# Fitting a nanobody to a Methylomonas phosphodiesterase

A methionine sits on one of the target's helices, with glutamines, an asparagine and an arginine along the same stretch. The target is an RNA 2',3'-cyclic phosphodiesterase from Methylomonas, and the binder is a nanobody. All structures and outcomes here come from model predictions, and none from experiment.

Target sequence: MKRLFFALWPDQNTRQQCQQVIQSLPGQGKPVVANNLHVTLVFLGNIDQARQIAITKAANTIDIQPMRLIFNHLNFWKKPAVVCLVAEQVDPAVSNLVAQLSMSARQLGIELDDRPYKPHITLLRKAKSQVNIDFNPIHWQSNSFCLVESCSTTSGVEYRVIERWTMPD

Starting nanobody: EVQLVESGGGLVQTGDSLRLSCAASGSTSSIYLMAWFRQAPGKQRELVARVSRSGKTYYADFAKVRFTISRDTAKQTVYLQMSSLRPEDTAVYYCAVVANARFYWGQGTQVTVSS

Numbering runs sequentially along each chain, not by an antibody scheme. Each round makes substitutions in the incumbent, the best nanobody so far.

## 1. Arg50Gln/Asn100Gln/Ala101Asn

In CDR2, Arg50 hydrogen-bonds to target Thr61, Ser104 and the backbone of Ala58. In CDR3, Asn100 grazes target Asn96, while Ala101 bonds to it through the backbone and rests on target Ser95. Can amides serve at all three positions?

Predicted binding is reduced, and no reliable pose emerges. Losing arginine's reach may matter, but the substitutions cannot be judged separately.

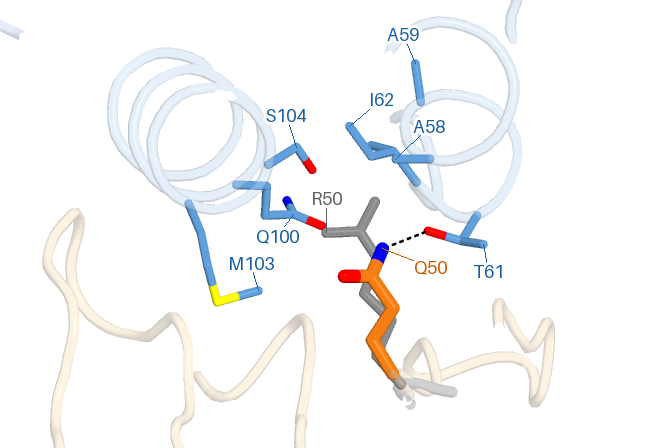
Arg50Gln near target Ala58, Thr61 and Ser104, with the old side chain gray, the new one orange and target residues blue. Dashes in these pictures mark polar contacts in a single prediction; the discussion ignores those that don't recur across predictions.

## 2. Arg53Asn/Val98Ile/Ala101Gly

The backbone of Arg53, in CDR2, bonds to target Asp63. In CDR3, Val98 only brushes target Asn96, and Ala101 lies against target Ser95. What follows from shortening 53, enlarging 98 and stripping 101 bare?

Predicted affinity is much higher, and this becomes the incumbent. Ile98 packs against target Asn96, Ala99 and Gln100, Gly101 keeps the backbone bond, and Asn53 just grazes target Gln65. Binder Asp61 gains a salt bridge to target Lys57, while Arg50 and Leu47 lose contacts. CDR3 may fit the helix more closely, though no single substitution can take the credit.

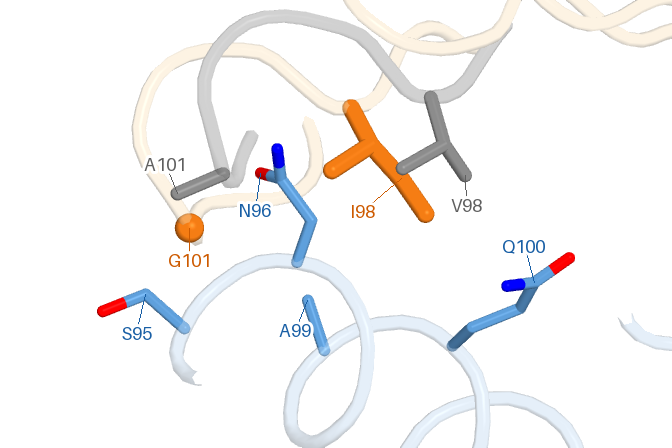
Ala101Gly and Val98Ile beside target Ser95, Asn96, Ala99 and Gln100.

## 3. Ile98Gln

Ile98 lies against target Asn96, Ala99 and Gln100. Would an amide suit these partly polar neighbors?

Predicted binding falls sharply, leaving no trustworthy pose. Polar residues have nonpolar stems, and this patch probably prefers a branched hydrocarbon. The incumbent stays.

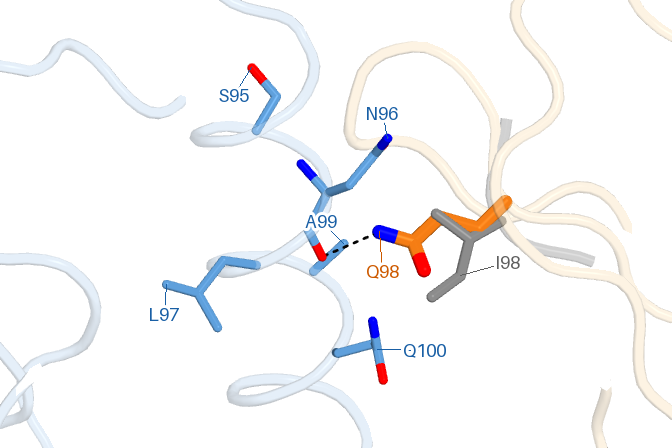
Ile98Gln with target Asn96, Ala99 and Gln100.

## 4. Gly101Tyr

Gly101 meets target Asn96 through a backbone hydrogen bond. Is there space for a ring?

Predicted affinity is far lower, and the model cannot place the nanobody with confidence. Tyrosine plausibly crowds the helix, so glycine remains.

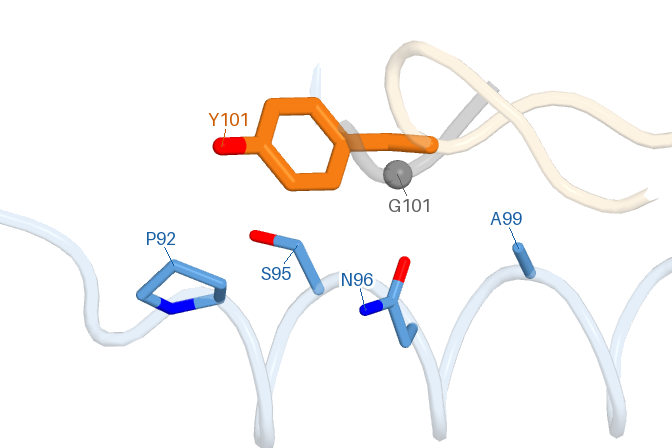
Gly101Tyr near target Ser95 and Asn96.

## 5. Tyr32Pro

Tyr32, in CDR1, bonds to the backbone of target Asp63 and touches target Gln65 and Asn96. What does compact, rigid proline do here?

Predicted binding is greatly improved, and proline is carried forward. It touches only target Asn96, but Leu33 and Arg50 now reach target Met103, and Leu47 regains target Gln107. The salt bridge from binder Asp61 is among the contacts lost. Proline may brace the loop or let the surfaces settle together.

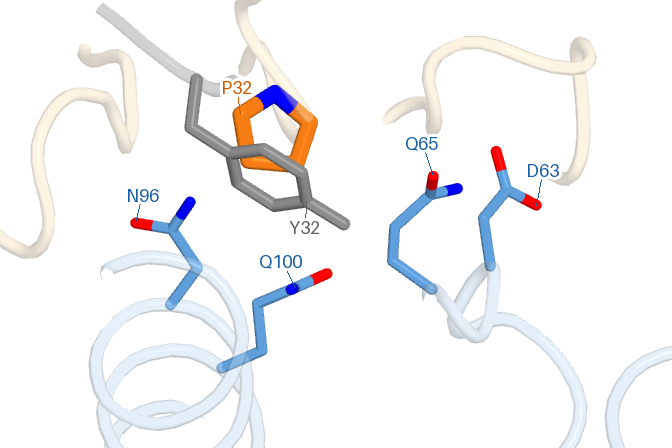
Tyr32Pro among target Asp63, Gln65, Asn96 and Gln100.

## 6. Gly101Ser

Gly101 still offers its backbone to target Asn96. How does a small side chain fare?

The result is much lower predicted affinity. Ser101 keeps the bond and touches target Ser95, but Ile98 loses target Asn96. Even serine may nudge CDR3 off the helix, and Gly101 stays.

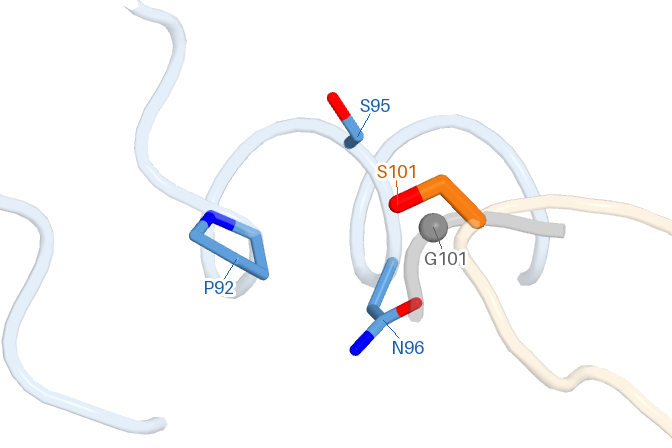
Gly101Ser beside target Ser95 and Asn96.

## 7. Gly101Pro

Glycine gives the backbone unusual freedom where it bonds to target Asn96. What if that backbone is constrained?

Predicted binding is greatly reduced, and the incumbent stands. The nanobody adopts a different pose, with Pro101 bonding through its backbone to target Arg106 and touching target Asp114, Arg115 and Pro116. Proline lacks an amide hydrogen and restricts loop shape, either of which could disrupt the earlier fit.

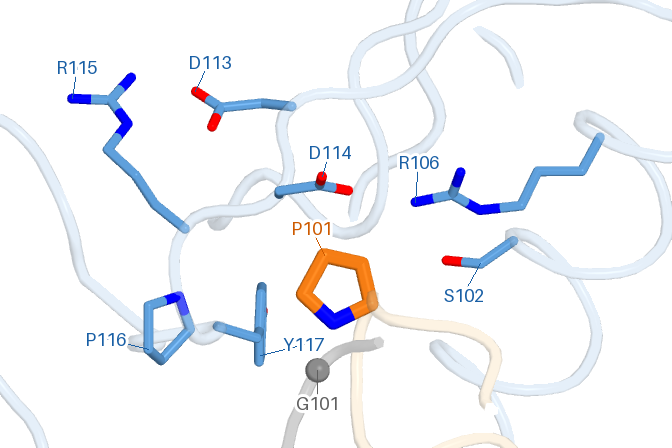
Gly101Pro near target Arg106, Asp114, Arg115 and Pro116, with the old binder laid onto the new pose.

## 8. Leu33Trp

Leu33, in CDR1, rests on target Gln100 and Met103. Does a larger hydrophobe add anything?

Predicted affinity is lower, so leucine is kept. Trp33 touches the same residues, while Arg50 loses target Met103. The bulk may displace a neighbor without finding new partners.

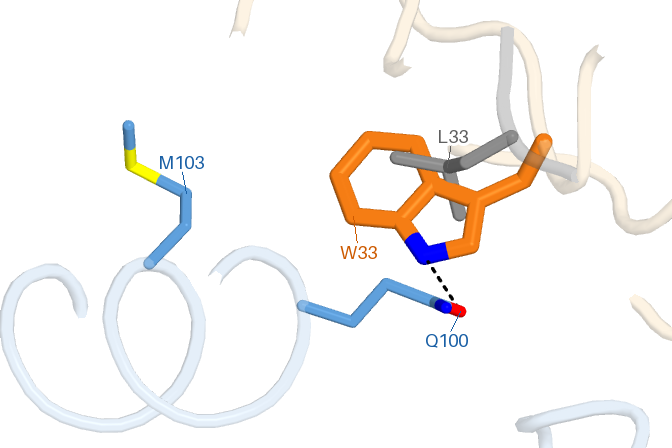
Leu33Trp against target Gln100 and Met103.

## 9. Phe103Glu

The binder's Phe103, in CDR3, leans on the target's Met103. Can an acid replace an aromatic ring?

Predicted binding is improved, giving a new incumbent. Glu103 still touches the methionine and forms a salt bridge with target Arg106. Ile98 also reaches the methionine, as Leu33 and Arg50 leave it. Glutamate probably suits this spot because its stem packs while its tip pairs with a charge.

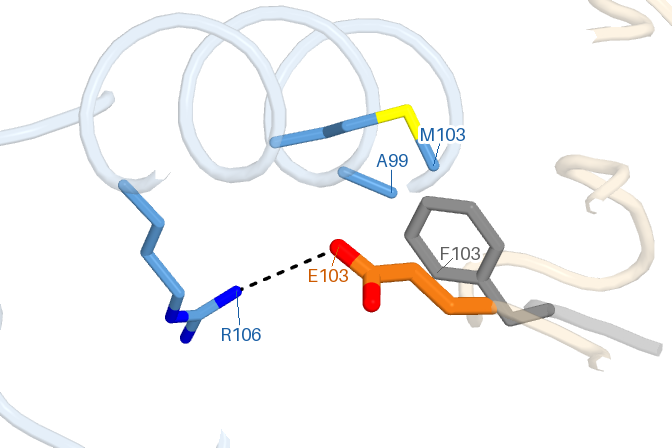
Phe103Glu with target Ala99, Met103 and Arg106.

## 10. Asn100His

Asn100 makes only glancing contact with target Asn96. Does histidine make a difference?

Predicted binding is essentially unchanged, and asparagine stays. His100 bonds to target Asn96 through its backbone, which needs no particular side chain.

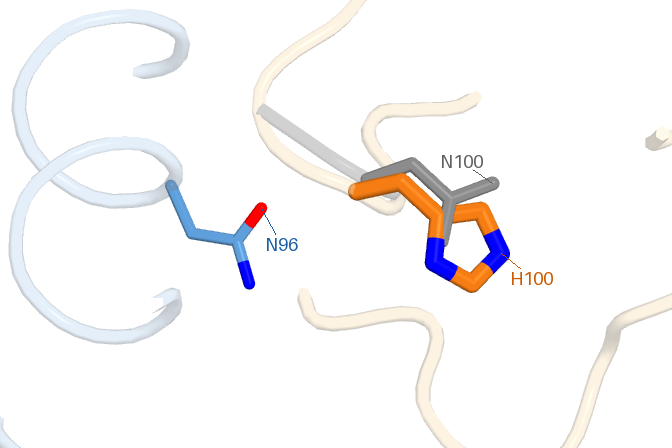
Asn100His beside target Asn96.

## 11. Asn100Asp

Asn100 remains at the fringe of target Asn96. What about the same shape with a negative charge?

Predicted affinity holds about level, as does the incumbent's place. Asp100 makes a backbone bond to target Asn96, suggesting that these polar side chains contribute little themselves.

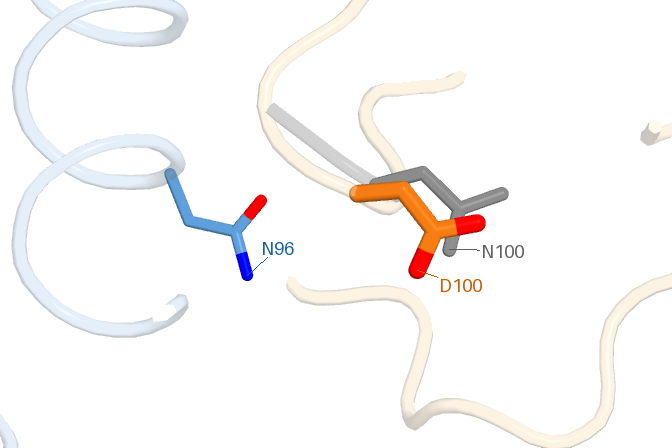
Asn100Asp beside target Asn96.

## 12. Pro32Glu

Pro32 sits against target Asn96. Would a flexible, charged residue do as well?

Glutamate reduces predicted binding and is dropped. It touches the same asparagine, so the contacts do not explain the loss. Proline's rigidity may be what is missing.

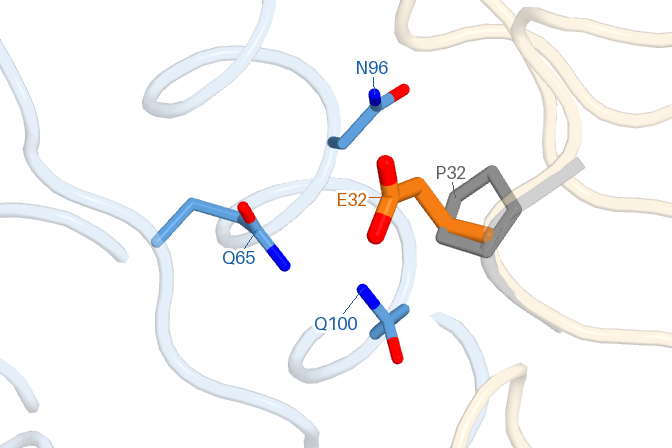
Pro32Glu near target Gln65, Asn96 and Gln100.

## 13. Tyr58Leu

Tyr58, in CDR2, covers target Lys57, Ala58 and Thr61. What happens with a smaller, aliphatic side chain?

Predicted affinity is higher, and Leu58 joins the incumbent. It keeps target Lys57 and Ala58 but leaves Thr61, while Pro32 gains target Gln100. Leucine may fit the lysine's stem and the alanine well enough to let the nanobody settle closer elsewhere.

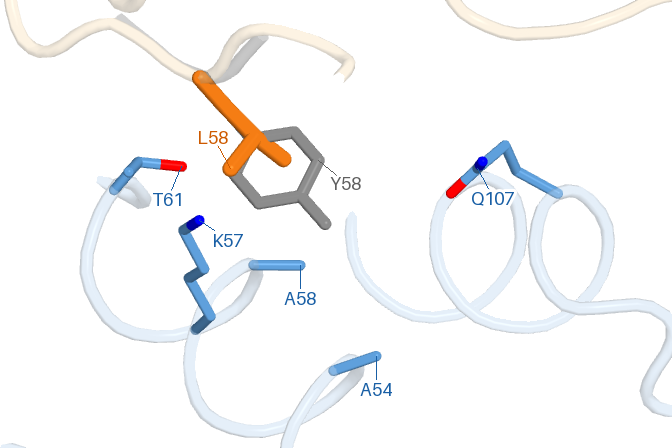
Tyr58Leu against target Lys57, Ala58 and Thr61.

## 14. Pro32Leu/Leu58Phe/Gly101Lys

Pro32 touches target Asn96 and Gln100, Leu58 touches target Lys57 and Ala58, and Gly101 bonds to target Asn96. Can all three grow?

Predicted binding drops steeply, and none is kept. Leu32 retains its partners, Phe58 adds target Thr61, and Lys101 adds target Ser95. Asn100 loses a backbone bond to target Asn96 that it makes in the incumbent. Earlier rounds make position 101 a suspect, but it is not isolated here.

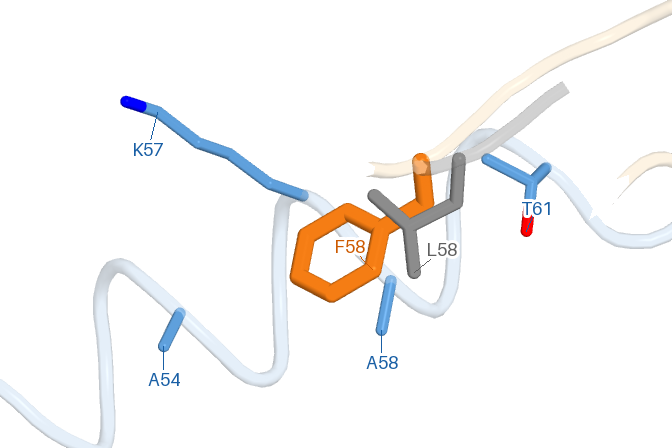
Leu58Phe with target Lys57, Ala58 and Thr61.

## 15. Leu58Val/Gly101Leu/Glu103Asn

Leu58 rests on target Lys57 and Ala58, Gly101 bonds to target Asn96, and Glu103 engages target Met103 and Arg106. How does shortening 58 and 103 combine with enlarging 101?

Predicted affinity is much lower, with no dependable pose, and the incumbent remains. Crowding at 101, loss of the charge pair and reduced reach at 58 could each contribute.

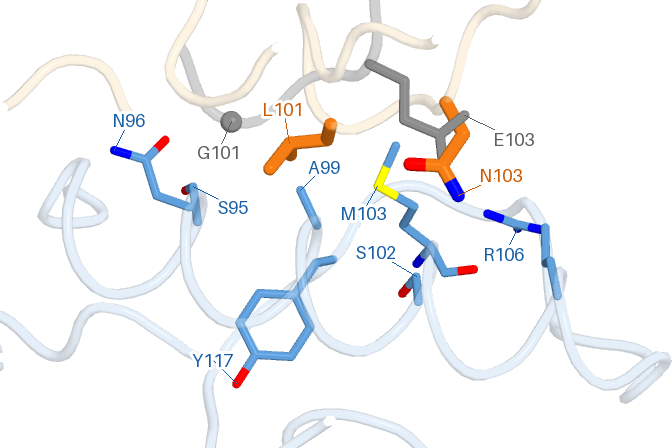
Glu103Asn and Gly101Leu near target Ser95, Asn96, Met103 and Arg106.

## The resulting design

The overall best is the round 13 incumbent, carrying Tyr32Pro/Arg53Asn/Tyr58Leu/Val98Ile/Ala101Gly/Phe103Glu. Its interface is modelled with confidence, and its predicted binding is greatly improved over the start.

Final nanobody: EVQLVESGGGLVQTGDSLRLSCAASGSTSSIPLMAWFRQAPGKQRELVARVSNSGKTLYADFAKVRFTISRDTAKQTVYLQMSSLRPEDTAVYYCAVIANGREYWGQGTQVTVSS

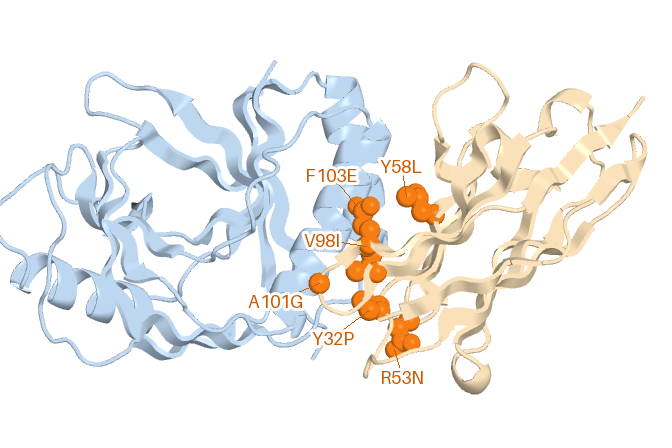
The final complex, with the target pale blue, the binder pale orange and side chains that differ from the start as orange spheres.

## What does this target want?

Along the target helix from Asn96 to Gln107, the predictions favor a close fit. They prefer glycine at binder position 101, whose backbone bonds to target Asn96, and isoleucine at 98 against target Ala99, Gln100 and Met103. They also favor glutamate at 103 to pair with target Arg106, proline at 32 and leucine at 33. Position 100 accepts asparagine, histidine or aspartate. Framework Phe37 and Leu47, never varied, complete the packing toward target Gln107.

On the stretch from target Lys57 to Asp63, the predictions favor leucine over tyrosine at binder position 58. Arg50 bonds to target Ala58 and Thr61 and across to Ser104, while Ser52, Asn53, Ser54 and Lys56 engage target Asp63. None of these polar residues is tested alone.

The predictions argue against glutamine at 98, tryptophan at 33, and tyrosine or glutamate at 32. Above all they disfavor replacing Gly101, since every design that does so has far lower predicted affinity.